# Nanobody variants against a lipoamide acyltransferase

The target was the lipoamide acyltransferase component of the branched-chain alpha-keto acid dehydrogenase complex from Actinomycetes.

Target sequence, possibly a single domain: MTVSERVFLLPDLGEGLTEADILEWKVAVGDTVDVDQVIAEVETAKAAVEVPCPFAGTVLRLHGEVGQQIVVGEPLITVAPARRCARPARDAGRPPGSPALP

Starting nanobody, numbered sequentially rather than by an antibody scheme: EVQLVESGGGLVQPGGSLTLSCAASGFTETPPYMAWYRQAPGKKRELVAGIDKGGHARYMDSVKGRFTISRDNAKNSVYLQMNSLRAEDTAVYYCATIEPDPGGGPYEYYLLWGQGTLVTVSS

Predicted complex (target, then binder):
Amino acid sequence: MTVSERVFLLPDLGEGLTEADILEWKVAVGDTVDVDQVIAEVETAKAAVEVPCPFAGTVLRLHGEVGQQIVVGEPLITVAPARRCARPARDAGRPPGSPALP
Amino acid sequence: EVQLVESGGGLVQPGGSLTLSCAASGFTETPPYMAWYRQAPGKKRELVAGIDKGGHARYMDSVKGRFTISRDNAKNSVYLQMNSLRAEDTAVYYCATIEPDPGGGPYEYYLLWGQGTLVTVSS
């Protein structure tokens, strides 16, 4: 069973901009992200720009620290593909009937 | 299937040098990006250096001026020349590359790793 990690590269920021500084990460390792969810804010020579992620999954790695420069076409975020990893155990305070099992 | 094979790790004294090599096979096109990452015990895996297929290299701040990444597109190989090594450079070094997501947009890829090569900097 081979699982490849999905990586989203810093996309074209417009106006010939090829680099930006990471201002803020909007997600952390272990978070679940949805399609088009904003994952970072970066600062270009022109403006701060929010960066949405085009795919969903669990964040595995953030490719940079706040204040670090990143270039268009370099890895920005790595995400594990969505998985159903439900366990048969029940939560004590939750009604049965909600668990998804593979 | 793409495979990445690292070599060149070992034990070296502080101030010493090592060259890491990585051969990528199974690509039908020149990889658009190749990189070295490292993971020291108890730390997160971090990007050390990356290089695009045009040869433009970028480095993490702590290795600038000491490490040099290069690639040979004809062999689909990437190299990391490490000079002036310090104890803090001790880590497992991983070769990495990216492969296009067939149904994705122009910035959507899969990240692929090698098995890693250990570099130990100790007196």

All structures and effects on binding described here were computed, not measured.

## Leucine in place of Glu108

Leucine in place of the binder's Glu108, in CDR3, came out far behind the starting design in the prediction. The glutamate had formed a salt bridge with target Arg6 and rested against target Pro54 and Phe55. The mutant could not be placed reliably, perhaps because leucine cannot pair with a charge.

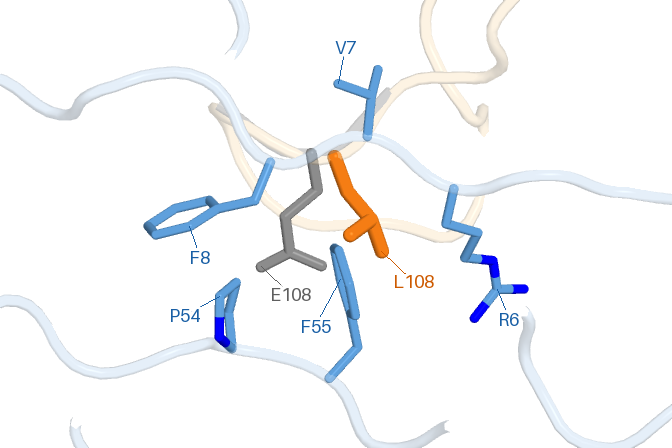
Leucine (orange) in place of Glu108 (gray), with target Arg6, Pro54 and Phe55 in blue. The close-ups each come from a single predicted structure, whose polar contacts are dashed; a bond that most other predictions lack is treated as absent in the text.

## Glutamine in place of Leu111

With glutamine in place of Leu111, in CDR3, the modelled interaction got much stronger. Both residues made a backbone hydrogen bond with target Glu5 and touched target Val7, but glutamine also lay against Glu5, a charged neighbour that may suit its polar amide.

The binder also shifted: its Tyr37 left target His63, its Arg58 lost packing against target Glu74, and its Asp52 approached that glutamate. This mutant became the current lead.

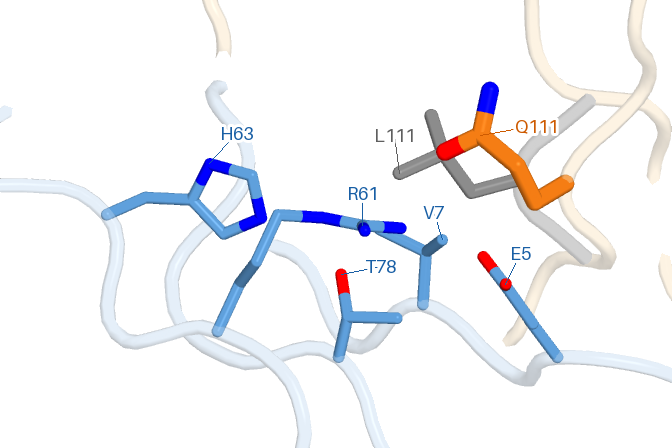
Glutamine in place of Leu111, with target Glu5, Val7 and His63.

## Aspartate in place of Gln111

Aspartate in place of Gln111 greatly underperformed the current lead in silico. Glutamine had contacted target Glu5 and Val7, whereas the mutant had no dependable binding arrangement. Repulsion between the new carboxylate and Glu5 was a plausible cause.

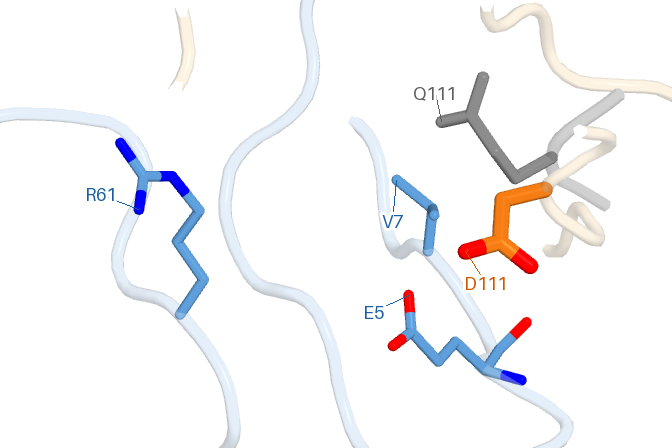
Aspartate in place of Gln111, with target Glu5, Val7 and Arg61.

## Tyrosine in place of Glu108

The predicted effect of tyrosine in place of Glu108 was strongly negative. The model no longer settled on a trustworthy complex. As with leucine, a bulky neutral side chain apparently could not replace an acid paired with target Arg6.

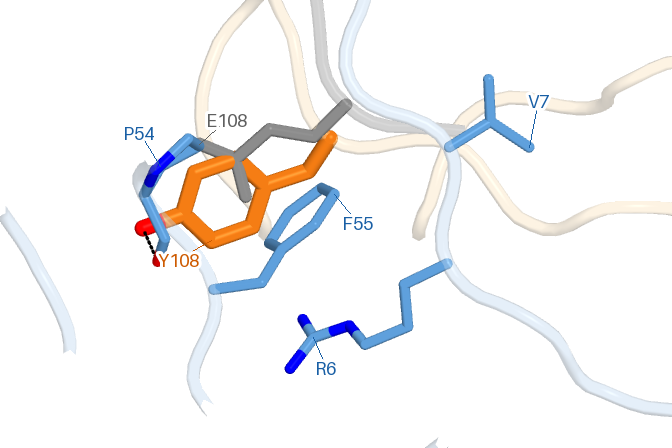
Tyrosine in place of Glu108, with target Arg6, Pro54 and Phe55.

## Glutamate in place of Tyr33

Glutamate in place of Tyr33, in CDR1, was expected to hurt binding. The ring had rested on target Pro75, which glutamate only grazed. Binder Arg58 also lost its hydrogen bond to target Gln69 and its salt bridge with target Glu74, suggesting that the edit unsettled the surrounding patch.

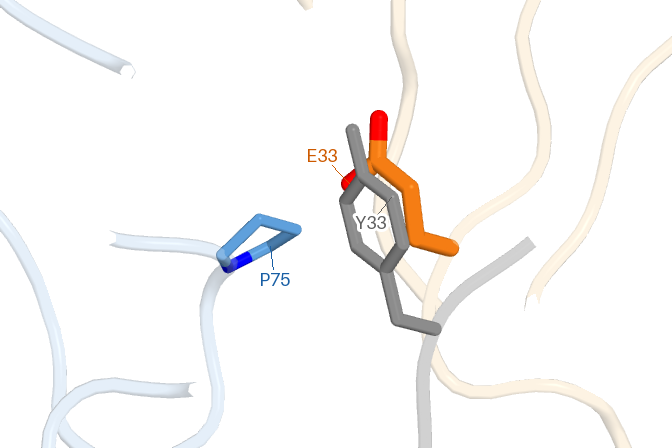
Glutamate in place of Tyr33, with target Pro75.

## Tyrosine in place of Arg58

Tyrosine in place of Arg58, in CDR2, fell far behind the current lead in the prediction. Arginine had hydrogen-bonded to the backbone of target Gln69 and paired with target Glu74. Tyrosine merely leaned on target Gln68, probably a poor exchange for those polar interactions.

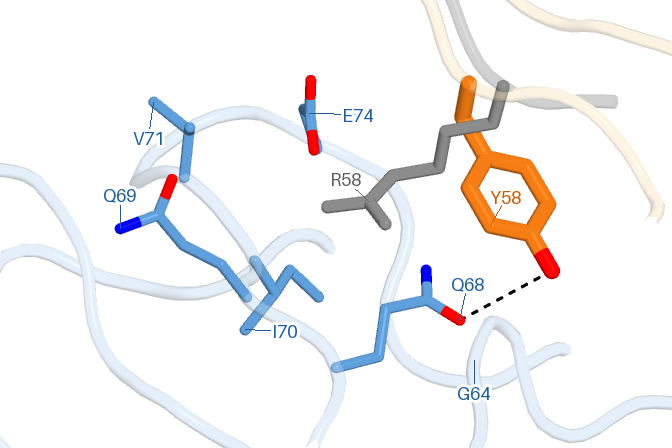
Tyrosine in place of Arg58, with target Gln68, Gln69 and Glu74.

## Threonine in place of Asp52

Threonine in place of Asp52, in CDR2, outperformed the current lead in silico. Aspartate had held a negative charge near target Glu74, whereas neutral threonine settled against it, probably relieving repulsion. Elsewhere, binder Pro32 and His56 gained contact with target Leu9 and Val71, respectively, while binder Tyr37 and Tyr107 lost contact with target Arg61 and Val72. The edit was carried forward alongside Gln111.

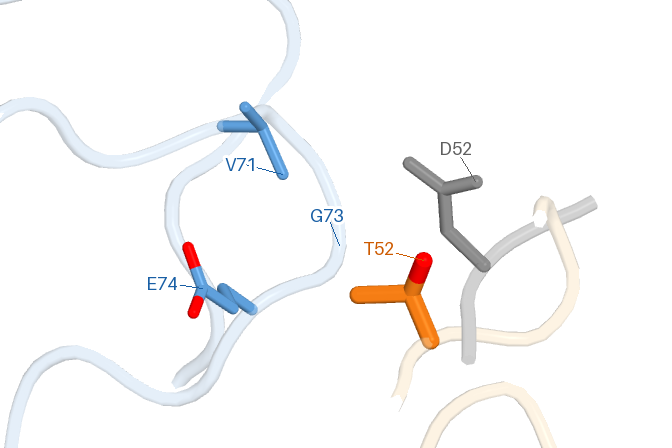
Threonine in place of Asp52, with target Val71, Gly73 and Glu74.

## Leucine in place of Ile98

Leucine in place of Ile98, in CDR3, was expected to help, and it joined the current lead. Both isomers lay against Val7 and Leu9 on a target strand, and the only contact change was that binder Gln111 left Val7. Leucine's branching may have fitted this hydrophobic surface better, but the contacts did not explain the gain.

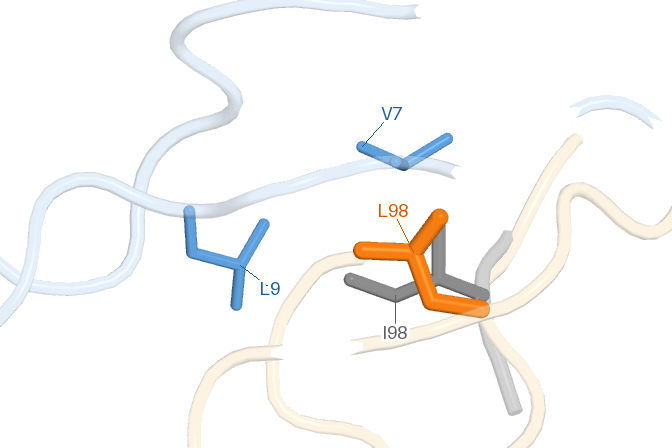
Leucine in place of Ile98, with target Val7 and Leu9.

## Leucine in place of Pro32

With leucine in place of Pro32, in CDR1, the modelled interaction got much weaker. Proline had touched target Leu9, but leucine, although larger, found no lasting partner. The rigid proline ring may have held the loop in a shape that reached the target.

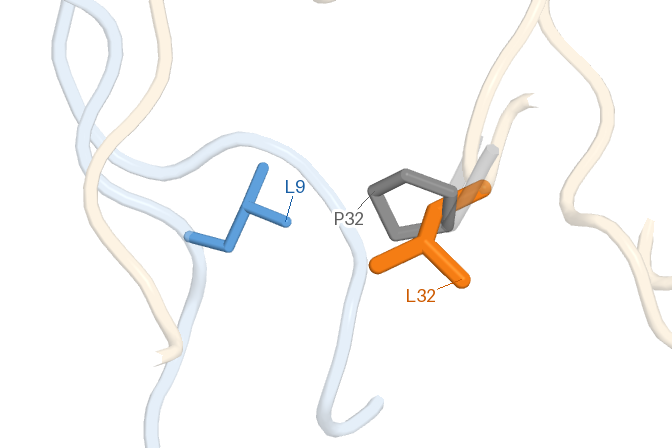
Leucine in place of Pro32, with target Leu9.

## Arginine in place of Gln111

Arginine in place of Gln111 came out far behind in the prediction. It kept the backbone bond to target Glu5 and added a salt bridge with that residue, contact with target Val7 and a hydrogen bond to target Thr78. However, binder Tyr110 lost its hold on target Ser4 and Arg6. That loss may have outweighed the new interactions, attractive as they looked.

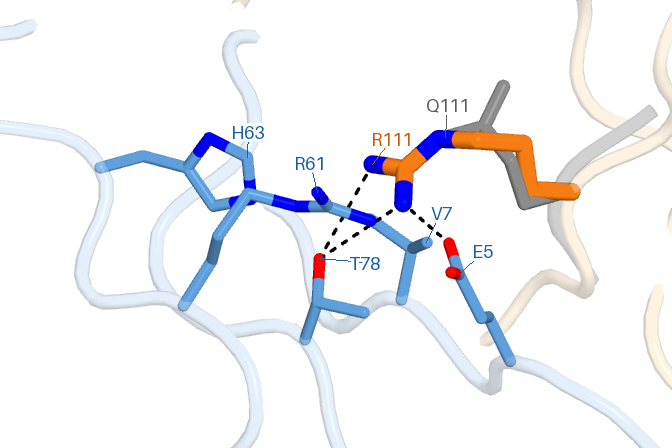
Arginine in place of Gln111, with target Glu5, Val7 and Thr78.

## Leucine in place of Gln111

Leucine in place of Gln111, restoring the starting residue, had a strongly negative predicted effect. Leucine kept the backbone bond and lay against target Glu5, but the binder moved on the target. The preference for glutamine thus persisted with Thr52 and Leu98 present, and simply touching Glu5 seemed insufficient to explain it.

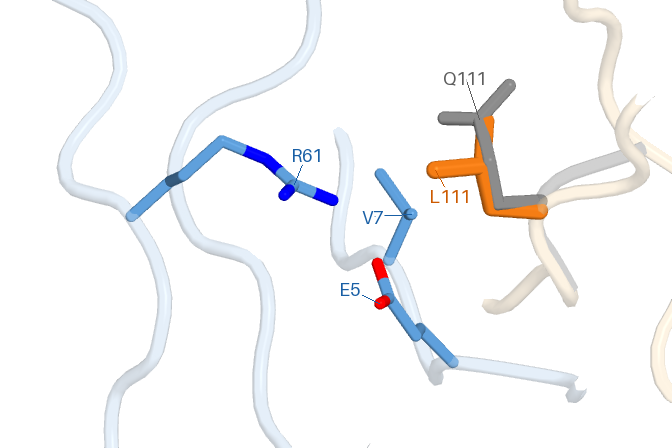
Leucine in place of Gln111, with target Glu5, Val7 and Arg61.

## Leucine in place of Tyr107

The mutant with leucine in place of Tyr107, in CDR3, underperformed severely in silico. Tyrosine had spanned target Phe8, Leu9, Pro11 and Asp12, hydrogen-bonding to the backbones of Leu9 and Asp12. Leucine retained only the Phe8 and Pro11 contacts, and the binder shifted. Hydrophobicity alone appeared inadequate here.

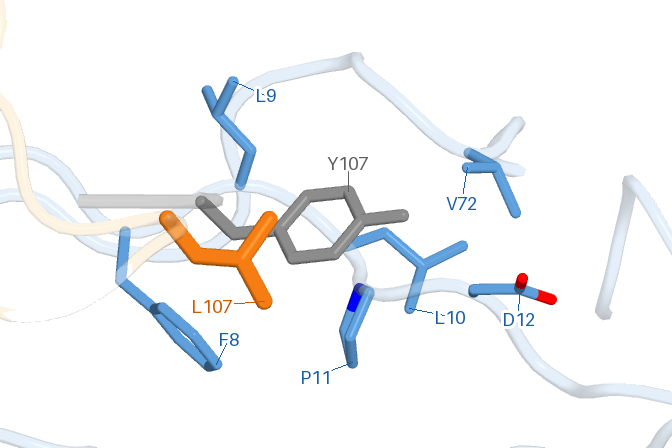
Leucine in place of Tyr107, with target Phe8, Leu9, Pro11 and Asp12.

## Glycine in place of Arg58

Glycine in place of Arg58 weakened the modelled interaction. Removing the side chain abolished its links to target Gln69 and Glu74. Binder His56 gained a hydrogen bond to Glu74, a partial compensation that might explain why glycine cost less than tyrosine had in an earlier lead.

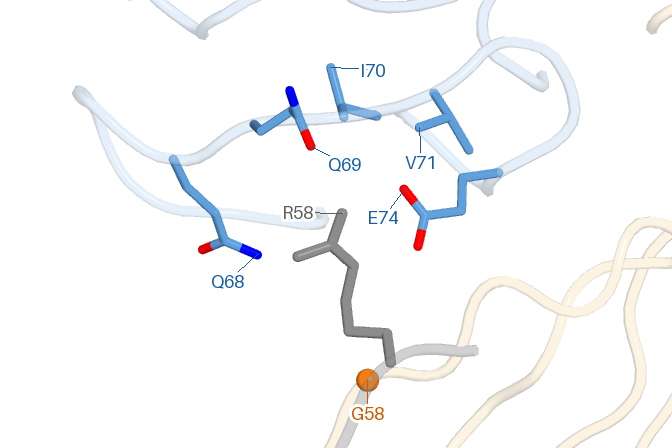
Glycine in place of Arg58, with target Gln69, Val71 and Glu74.

## Glycine in place of Tyr107

Glycine in place of Tyr107 was expected to hurt binding greatly. The backbone hydrogen bond with target Leu9 survived, but all the side-chain contacts vanished and the binder changed position. Main-chain pairing by itself seemed unable to anchor this part of CDR3.

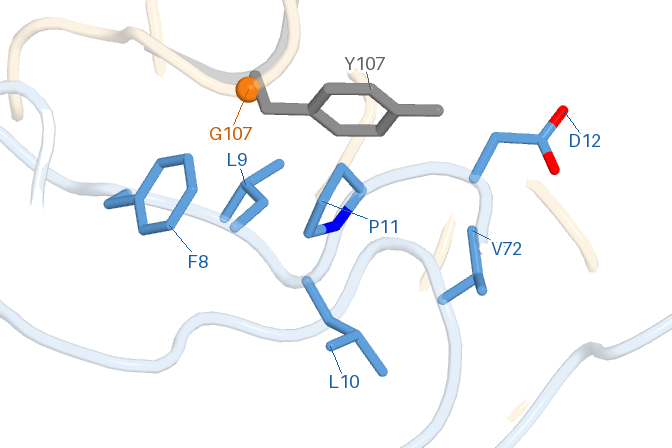
Glycine in place of Tyr107, with target Phe8, Leu9, Pro11 and Asp12.

## Valine in place of Gln111

Valine in place of Gln111 came out behind the current lead in the prediction. It preserved the backbone bond with target Glu5 and added contact with target Val7, so the contacts offered no clear cause. Together with leucine, aspartate and arginine, it suggested that this position preferred a polar but uncharged side chain.

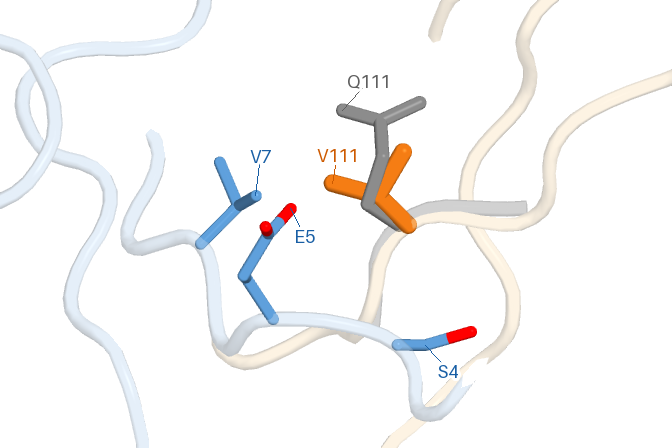
Valine in place of Gln111, with target Ser4, Glu5 and Val7.

## Tryptophan in place of Leu112

For tryptophan in place of Leu112, in CDR3, the predicted effect was negative. Leucine had made no persistent contact, while the large indole reached target Ala92 and Gly93. The extra contact brought no advantage, and the reason for the decline remained unclear.

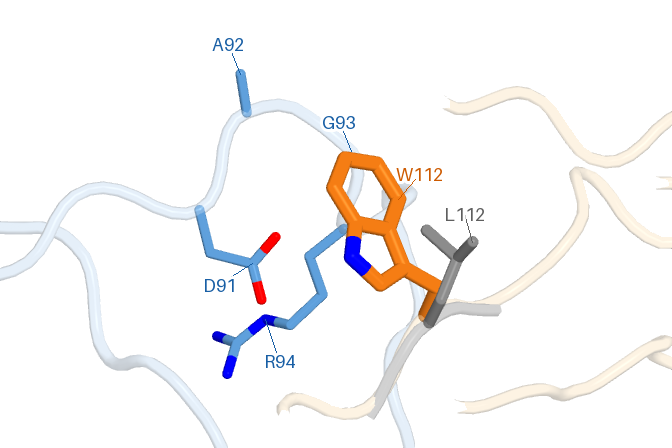
Tryptophan in place of Leu112, with target Ala92 and Gly93.

## Glutamate in place of Pro102

Glutamate in place of Pro102, in CDR3, left the modelled interaction essentially unchanged. Neither residue engaged the target consistently, which probably explained why such different side chains were tolerated. The current lead kept its proline.

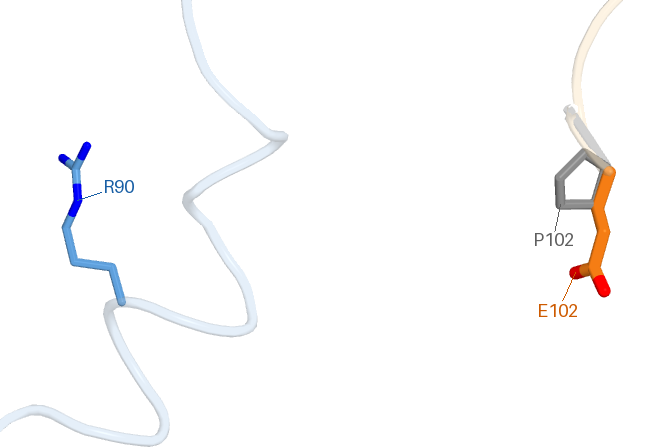
Glutamate in place of Pro102, with target Arg90.

## Leucine in place of Glu108, alongside Thr52, Leu98 and Gln111

Leucine in place of Glu108, now made in the current lead, again greatly underperformed in silico. This time leucine kept the contacts with target Pro54 and Phe55, but the salt bridge with target Arg6 was gone. Binder Tyr110 gained a hydrogen bond to Arg6, while binder Tyr107 lost packing against target Leu9 and Asp12. Filling the space without supplying the charge appeared insufficient.

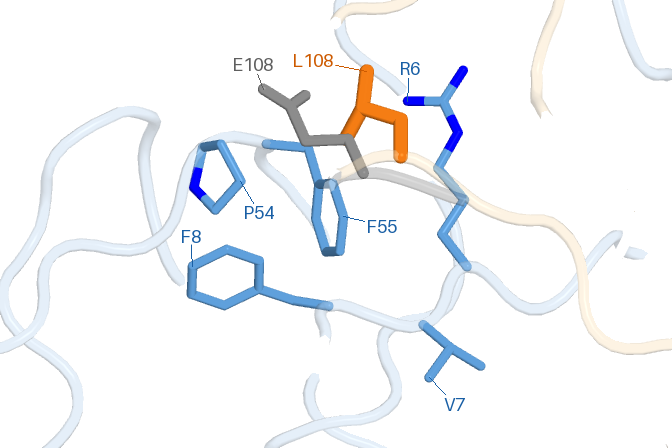
Leucine in place of Glu108, with target Arg6, Phe8, Pro54 and Phe55.

## Asparagine in place of Tyr107

With asparagine in place of Tyr107, the modelled interaction became far weaker. Asparagine still touched target Phe8, Leu9 and Pro11 and kept the backbone bond with Leu9, but it missed target Asp12, and the binder shifted. Leucine and glycine had also lost Asp12, suggesting that the reach of tyrosine's ring and hydroxyl mattered.

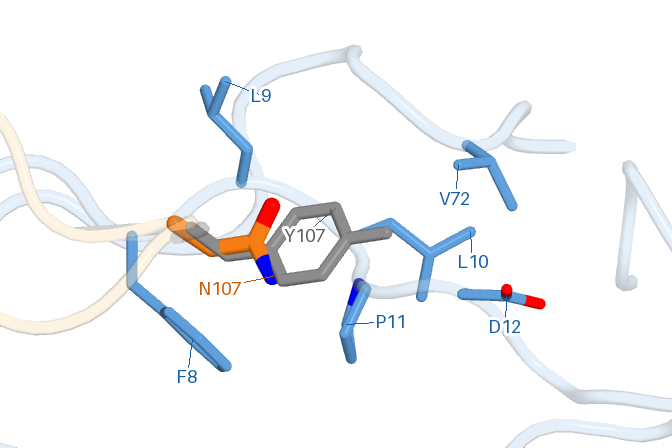
Asparagine in place of Tyr107, with target Phe8, Leu9, Pro11 and Asp12.

## Thr52, Leu98 and Gln111 together

The best design overall carried threonine in place of Asp52, leucine in place of Ile98 and glutamine in place of Leu111. It came out far ahead of the start in the prediction, with a confidently modelled interface.

Its sequence: EVQLVESGGGLVQPGGSLTLSCAASGFTETPPYMAWYRQAPGKKRELVAGITKGGHARYMDSVKGRFTISRDNAKNSVYLQMNSLRAEDTAVYYCATLEPDPGGGPYEYYQLWGQGTLVTVSS

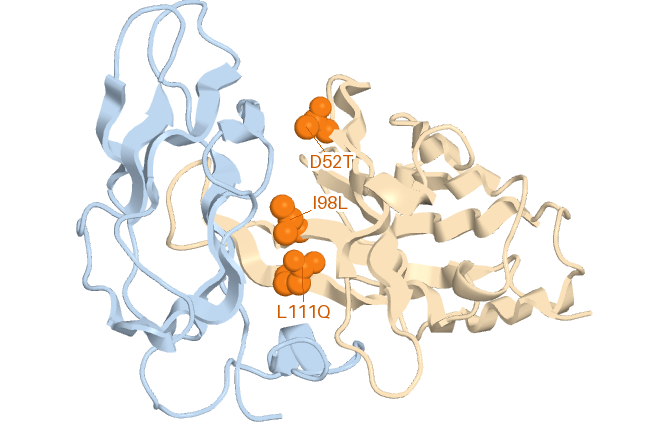
The whole complex, with the target pale blue, the binder pale orange and the side chains of binder Thr52, Leu98 and Gln111 as orange spheres.

The predictions favored a CDR3 running along the target's N-terminal segment, with binder Tyr107, Tyr109 and Gln111 bonded backbone to backbone with target Leu9, Val7 and Glu5, respectively. Among the side chains tried, they preferred tyrosine at 107 to reach target Asp12, glutamate at 108 to pair with target Arg6, and neutral, polar glutamine at 111. Leucine at 98 covered target Val7 and Leu9, and proline at 32 also met Leu9.

Around target Glu74 and Pro75, the predictions favored an aromatic ring at binder position 33, a positively charged arginine at 58 and uncharged threonine at 52. They disfavored acids near Glu74, loss of the salt bridges at binder positions 58 or 108, shorter side chains at 107, charged or purely hydrophobic residues at 111, and bulky tryptophan at 112.